Scientist: What is the target?

Colleague: A DUF3168 domain-containing protein from Ahrensia. The site spans several strands and their neighbouring loops, mixing hydrophobic and acidic side chains. Every structure and binding outcome here is predicted, not measured.

Scientist: The target sequence is: MSAGALQKALFDLLSQDPALTGLLGDERVHDAVPKNRKFPFLVIGDLTANDWSTSDYLGQAFIVTLRVWSSAQGRKEIYDICQRVRTLMKSDIQLPNGSQSHLVMTWPVSERFEREIAARSMRATLRFRILLEPKN

Our starting nanobody, numbered sequentially rather than by an antibody scheme, is: EVQLVESGGGLVQPGGSLRLSCVGSGRIVSIYPMGWYRQAPGQEPEFLARILRSGSTRYADSVKGRFTISRDLAKSTVYLQMDYLKPEDTAVYYCNAILPERSKPAWGQGTQVTVSS

In silico complex, binder last:
Amino acid sequence: MSAGALQKALFDLLSQDPALTGLLGDERVHDAVPKNRKFPFLVIGDLTANDWSTSDYLGQAFIVTLRVWSSAQGRKEIYDICQRVRTLMKSDIQLPNGSQSHLVMTWPVSERFEREIAARSMRATLRFRILLEPKN
Amino acid sequence: EVQLVESGGGLVQPGGSLRLSCVGSGRIVSIYPMGWYRQAPGQEPEFLARILRSGSTRYADSVKGRFTISRDLAKSTVYLQMDYLKPEDTAVYYCNAILPERSKPAWGQGTQVTVSS
Repeated sequence: MSAGALQKALFDLLSQDPALTGLLGDERVHDAVPKNRKFPFLVIGDLTANDWSTSDYLGQAFIVTLRVWSSAQGRKEIYDICQRVRTLMKSDIQLPNGSQSHLVMTWPVSERFEREIAARSMRATLRFRILLEPKN
Repeated sequence: EVQLVESGGGLVQPGGSLRLSCVGSGRIVSIYPMGWYRQAPGQEPEFLARILRSGSTRYADSVKGRFTISRDLAKSTVYLQMDYLKPEDTAVYYCNAILPERSKPAWGQGTQVTVSS
């Protein structure tokens, strides 16, 4: 339930930002690695949900994995894309109308940059922890 | 050390207003999401309002339009302005902070609000 709302909010956030679209190009945000890889692109990976509740608080935490691929020479392109992603992930992220939860906080967990020699590309893996709490 | 201290509770007549304060130690109010809850005897705490690090606010439907969360960063204080109070608003009111490195929120001690003739 909350996972679907969060997925949609992240897709809308990342696919509709003019600065990120300027860095990636049109239609470069995906929910799965595309068949025809047009670099650069970003994939919203799995959402792993964990209960973050106590006797006195109801909440749900997610680990979200975002991956970015770049075929540019050097690392400037992928660093610029990832910096914009980090900025957007810290913003006031709205869940879709009718959602039963609020997004409370996002914080970074890890960043990893890897060369993919066979594809002559660089991949960044960014992980964020996101806390949601019920509206009511 | 994380410390949150609520104040401003008391007795008020129906239709009245009250402003609660929550003073947070250090820089808690500026860097963590802050919120207000209330708990009547024998019930679970009820979410009322949240103010995010960005300053954006969220409200429970039951209090939207009557309660307002705000903050003063210079005073390290979060406020809950409560207007048009009703007897059913009678409860202990708590503030909390969400710290990402902890497994649970930090809570204050609470302040009693009583709405009655």

Each step makes replacements in the reference, the best binder so far. Does the variant with lysine in place of Arg50, aspartate in place of Ser103 and arginine in place of Pro105 bind more tightly or more loosely?

Colleague: Far more loosely, by prediction, with no reliable pose. In the reference, CDR2's Arg50 forms a salt bridge with target Glu133. In CDR3, Ser103 grazes the target's Trp52 and Thr54, while Pro105 rests on its Trp52 and Tyr57. Any of the three could be responsible.

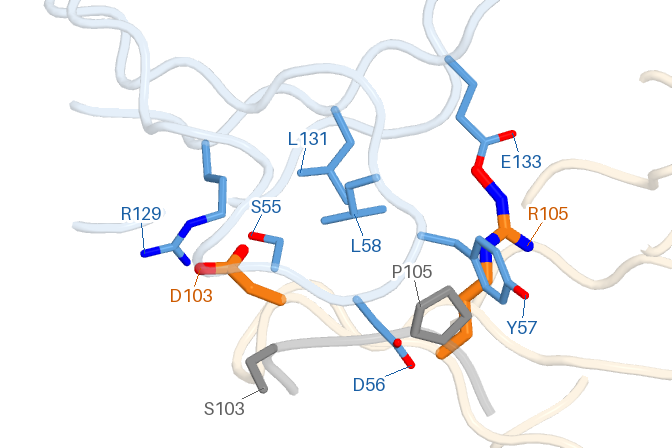
Arginine in place of Pro105 and aspartate in place of Ser103 near target Asp56 and Tyr57, with old side chains gray, new ones orange and target residues blue. Dashes in these pictures mark polar contacts in a single prediction; the text goes by what most predictions agree on, which may be fewer bonds.

Scientist: Do valine in place of Pro33 and asparagine in place of Arg58 cost us binding?

Colleague: Yes, a large predicted loss, and no dependable complex. CDR1's Pro33 sits against the target's Val104 and Met105, and CDR2's Arg58 pairs with its Asp92 and touches His102. Asparagine lacks that charge and reach, but valine may share the blame.

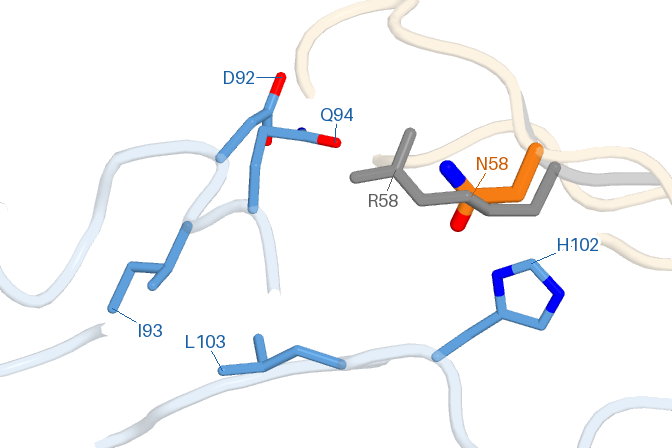
Asparagine in place of Arg58, with target Asp92 and His102.

Scientist: Is leucine in place of Ser54 a downgrade?

Colleague: No, a predicted upgrade, and the new reference. This CDR2 serine only brushes target Asp92. Leucine packs against the target's Ser91 and Asp92, and the binder's backbone at 54, 55 and 56 now hydrogen-bonds to Asp92. Arg58 gives up its salt bridge, but a closer-fitting loop apparently outweighs that.

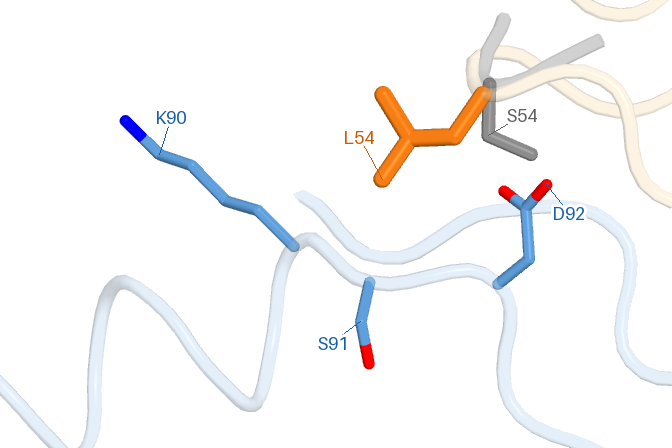
Leucine in place of Ser54, with target Lys90, Ser91 and Asp92.

Scientist: Do threonine in place of Ser56 and glycine in place of Leu99 reduce binding?

Colleague: Yes, they are predicted to. Threonine keeps serine's contacts with target Asp92, though neighbouring Gly55 loses its backbone bond there. CDR3's position 99 hardly meets the target either way, so glycine may simply loosen that loop.

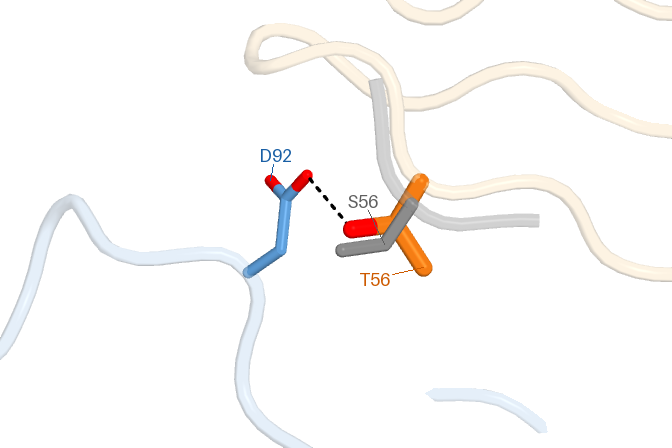
Threonine in place of Ser56, beside target Asp92.

Scientist: Verdict on phenylalanine in place of Leu52?

Colleague: Strongly detrimental in the model, which finds no trustworthy pose. This CDR2 leucine lies against the target's Asp92 and Val104, and a rigid ring is probably the wrong shape for that space.

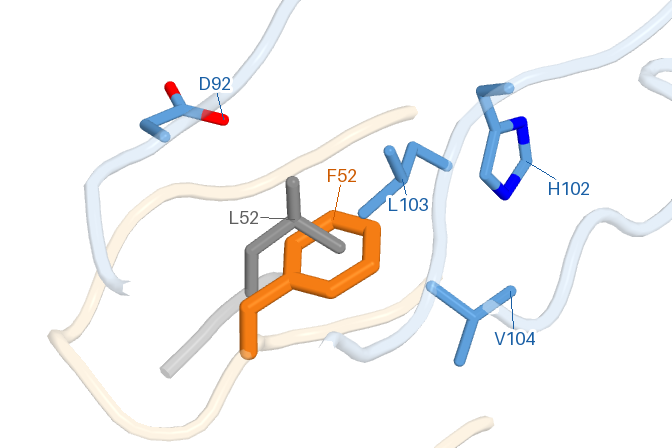
Phenylalanine in place of Leu52, with target Asp92 and Val104.

Scientist: Weaker or stronger with tyrosine in place of Arg58 and arginine in place of Ser103?

Colleague: Predicted stronger, so both carry forward. Arg58 touches the target's His102 and bonds to its Ile93 backbone. Tyrosine keeps His102 and reaches Glu133 with packing and a hydrogen bond, as framework Tyr37 and Phe47 lose contacts there. Framework Trp107 gains a bond to target Asp56, while Arg103 still only skims the surface. Tyrosine looks the likelier contributor, though neither is isolated.

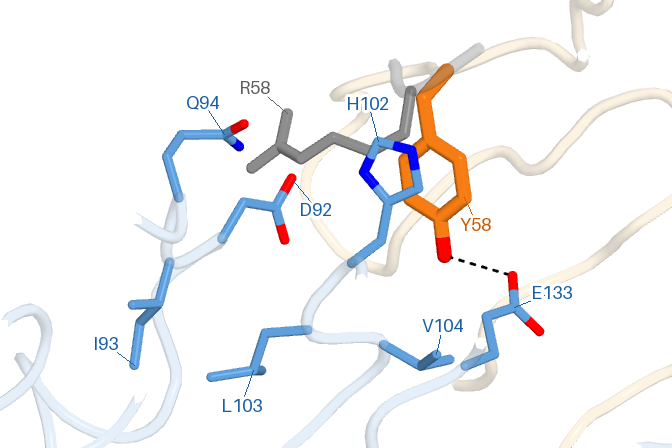
Tyrosine in place of Arg58, with target His102 and Glu133.

Scientist: Tighter or looser with arginine in place of Ser56, phenylalanine in place of Leu99 and phenylalanine in place of Glu101?

Colleague: Tighter, the prediction says, and this becomes the reference. Where serine hydrogen-bonds to target Asp92, Arg56 forms a salt bridge and also reaches the target's Gln94 and Ile93 backbone. The phenylalanines contribute little direct contact, yet CDR3 engages more: Pro100's backbone bonds to target Arg129, Arg103 packs on target Trp52, and Lys104 pairs with target Asp56. Leu54's backbone bond is among the losses. Added positive charge plausibly suits this acidic site, but the credit is shared.

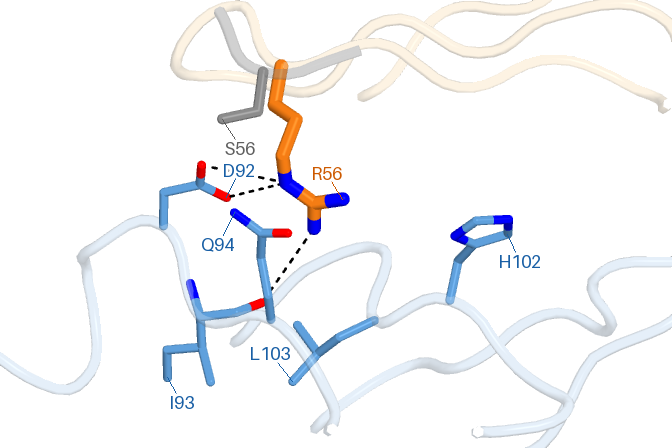
Arginine in place of Ser56, with target Asp92, Ile93 and Gln94.

Scientist: Is there a cost to valine in place of Ile98 and tyrosine in place of Arg103?

Colleague: Yes, computed binding falls. In CDR3, the smaller valine keeps target Tyr57 but trades Met105 for Leu131, and tyrosine still meets target Trp52. The links from Lys104 to target Asp56 and from Arg56 to target Ile93 disappear, which may explain it.

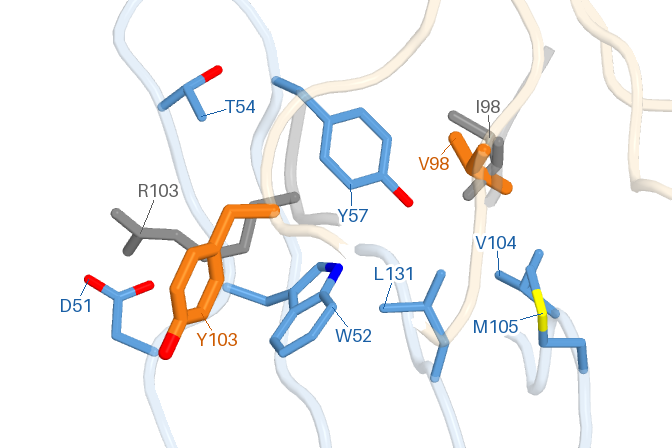
Valine in place of Ile98 and tyrosine in place of Arg103, with target Trp52, Tyr57, Met105 and Leu131.

Scientist: Should methionine in place of Arg103 count as a downgrade?

Colleague: Yes, a predicted downgrade. Methionine only grazes target Trp52, and the same two polar links vanish despite new CDR3 contacts elsewhere. Both uncharged replacements at 103 coincide with those losses, suggesting that arginine helps position the loop near the target's acidic Asp56.

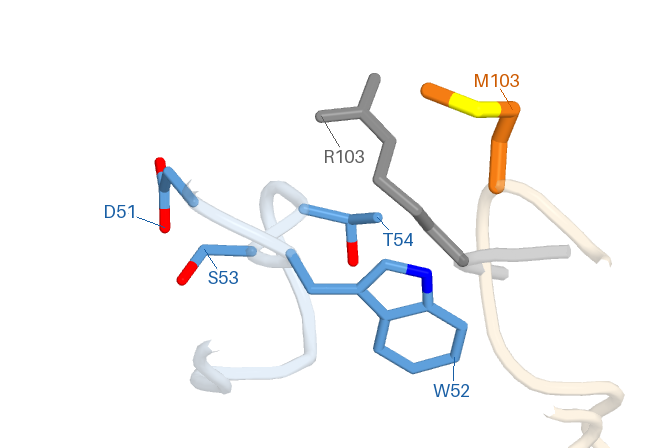
Methionine in place of Arg103, with target Trp52 and Thr54.

Scientist: Do glycine in place of Pro33, tryptophan in place of Leu54 and leucine in place of Pro100 reduce binding?

Colleague: Yes, sharply in the prediction, leaving no credible pose. In the reference, the prolines cover the target's Val104, Met105 and Trp107, and Leu54 fits against its Ser91 and Asp92. Lost rigidity or tryptophan's bulk could each be at fault.

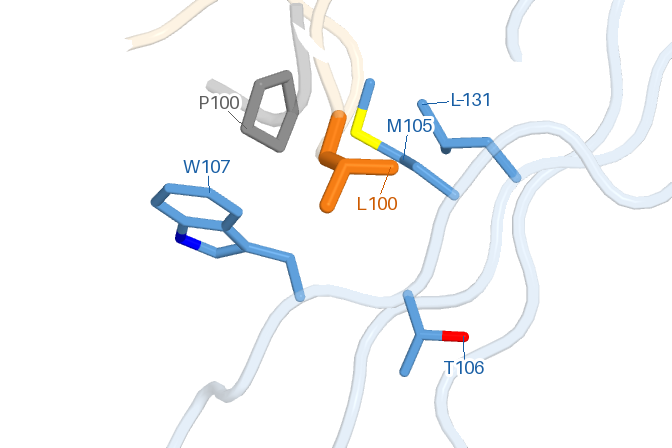
Leucine in place of Pro100, laid onto the earlier design's pose, with target Met105 and Trp107.

Scientist: Your verdict on leucine in place of Pro33 and asparagine in place of Arg53?

Colleague: Very detrimental, as modelled. Leucine retains proline's contacts with the target's Val104 and Met105, but asparagine drops CDR2's bond from Arg53 to the target's Lys90 backbone, presumably being too short. CDR3 also loses its links to the target's Arg129 and Asp56.

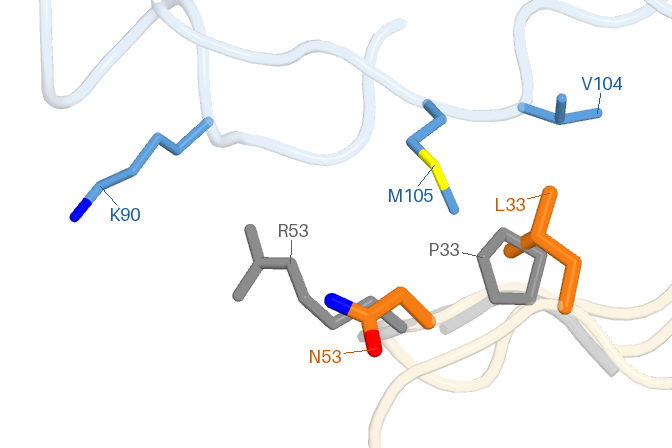
Leucine in place of Pro33 and asparagine in place of Arg53, with target Lys90, Val104 and Met105.

Scientist: Weaker or stronger with glutamine in place of Arg50, glutamine in place of Arg53 and valine in place of Tyr58?

Colleague: Predicted much weaker, without a convincing pose. Arg50 and Tyr58 both hold target Glu133, and Arg53 reaches target Lys90. Glutamine cannot make a salt bridge and valine has no hydroxyl, so several CDR2 anchors probably go together.

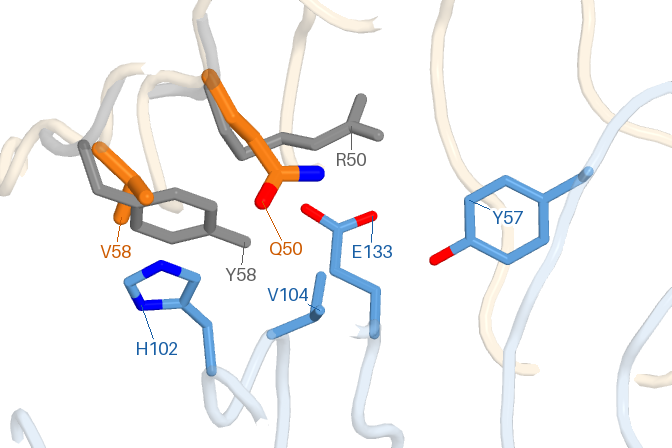
Valine in place of Tyr58 and glutamine in place of Arg50, laid onto the earlier design's pose, with target His102 and Glu133.

Scientist: Is binding tighter or looser with aspartate in place of Arg50, serine in place of Leu54 and alanine in place of Ile98?

Colleague: Much looser, by prediction, and the pose is unresolved. Aspartate would likely repel target Glu133, serine undoes the earlier gain at 54, and alanine offers little to the target's Tyr57 and Met105. Their effects cannot be separated.

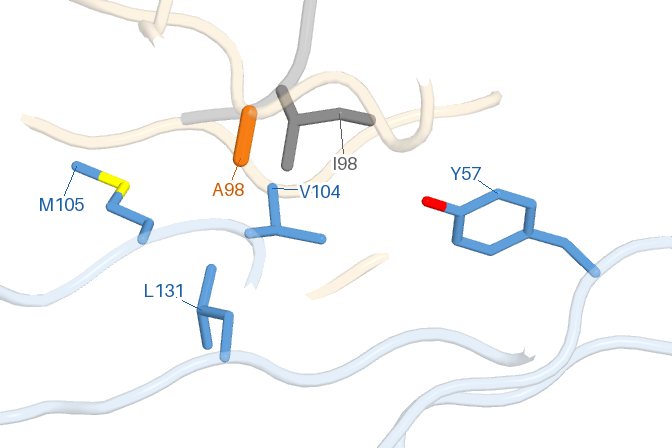
Alanine in place of Ile98, with target Tyr57 and Met105.

Scientist: Do we lose binding with threonine in place of Ile98 and proline in place of Lys104?

Colleague: Yes, the expected loss is large. Polar threonine makes only glancing contact with the hydrophobic patch that isoleucine covers. Proline cannot replace lysine's salt bridge to target Asp56, and neighbouring Arg103 no longer packs against target Trp52.

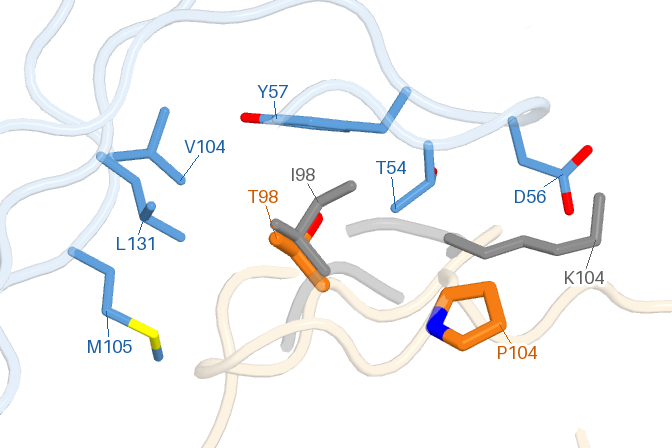
Threonine in place of Ile98 and proline in place of Lys104, with target Asp56, Tyr57 and Met105.

Scientist: Are tyrosine in place of Leu54, leucine in place of Pro100 and arginine in place of Lys104 a downgrade?

Colleague: Yes, a predicted one. Tyrosine keeps leucine's contacts and bonds to the target's Lys90 backbone, while Arg53 loses that bond. Arg104 keeps the salt bridge and adds target Ser55. Leu100 preserves the packing but not the backbone bond to target Arg129. The new contacts apparently fail to compensate.

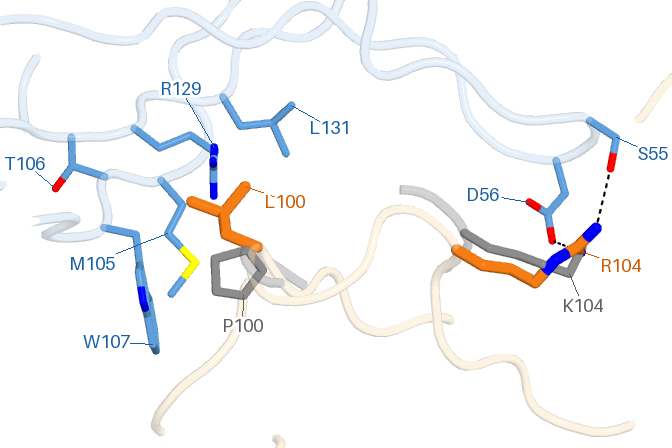
Leucine in place of Pro100 and arginine in place of Lys104, with target Ser55, Asp56, Met105, Trp107 and Arg129.

Scientist: Do isoleucine in place of Leu52 and methionine in place of Phe99 reduce binding?

Colleague: Yes, greatly in the model. Isoleucine still touches target Val104, and position 99 remains peripheral. However, Tyr58 leaves target Glu133, and Arg56 shifts its bond from target Ile93 to Gln94. Isoleucine's branching might nudge CDR2, though methionine is not ruled out.

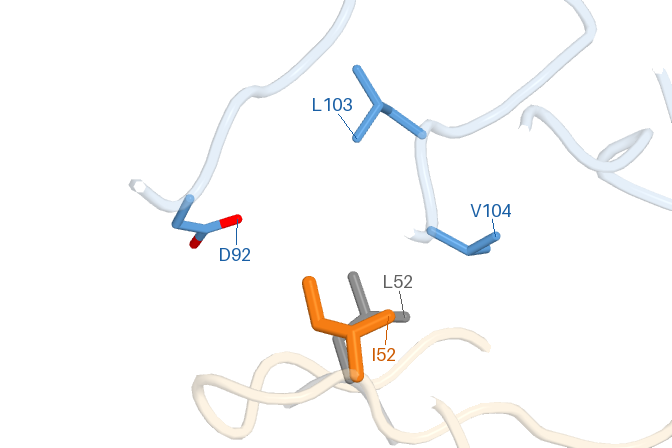
Isoleucine in place of Leu52, with target Asp92 and Val104.

Scientist: Verdict on phenylalanine in place of Ile98?

Colleague: Predicted to be severely detrimental. The ring keeps target Tyr57 but exchanges Met105 for Val104 and Leu131. Framework Tyr37 and Phe47 regain target Glu133, while Tyr58 loses it and Arg56 releases target Ile93. The extra bulk seems to shift how the whole binder sits.

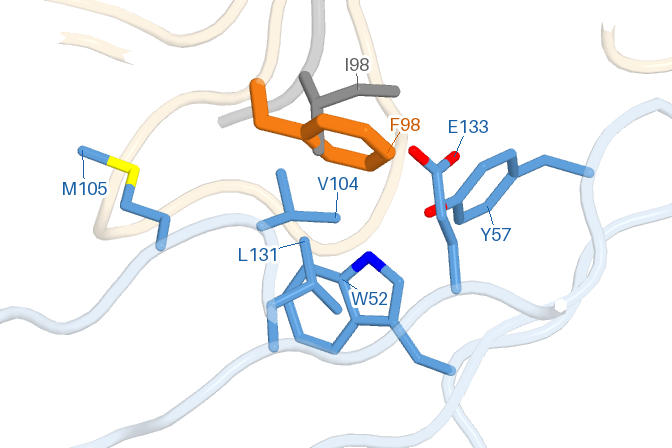
Phenylalanine in place of Ile98, with target Tyr57, Val104, Met105 and Leu131.

Scientist: Which design is best overall?

Colleague: The one from step seven, carrying Leu54, Arg56, Tyr58, Phe99, Phe101 and Arg103. It is predicted to bind far better than the start, with a confidently modelled interface: EVQLVESGGGLVQPGGSLRLSCVGSGRIVSIYPMGWYRQAPGQEPEFLARILRLGRTYYADSVKGRFTISRDLAKSTVYLQMDYLKPEDTAVYYCNAIFPFRRKPAWGQGTQVTVSS

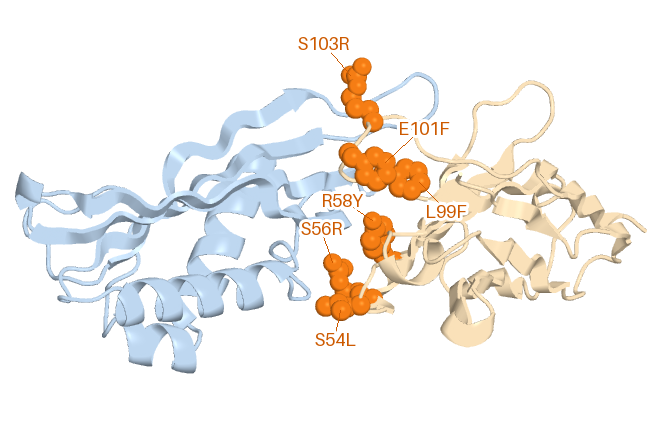
The final complex, target pale blue and binder pale orange, with side chains that differ from the start as orange spheres.

Scientist: So what does this target want from a binder?

Colleague: The predictions favor polar anchors around a closely fitted hydrophobic patch. The target's Glu133, Asp92 and Asp56 take positive partners in the binder's Arg50, Arg56 and Lys104. Tyr58 adds a hydrogen bond to Glu133, Arg53 reaches the target's Lys90 backbone, and Arg103 lies on its Trp52.

The target's Tyr57, Val104, Met105 and Trp107 suit modest hydrophobic side chains, supplied by the binder's Pro33, Leu52, Ile98 and Pro100, with Leu54 fitting the loop at target Ser91. Single replacements argue against phenylalanine at 52 or 98, serine at 54 and methionine at 103. Combined replacements caution, less certainly, against shrinking Ile98, replacing the contacting prolines or removing the positive anchors.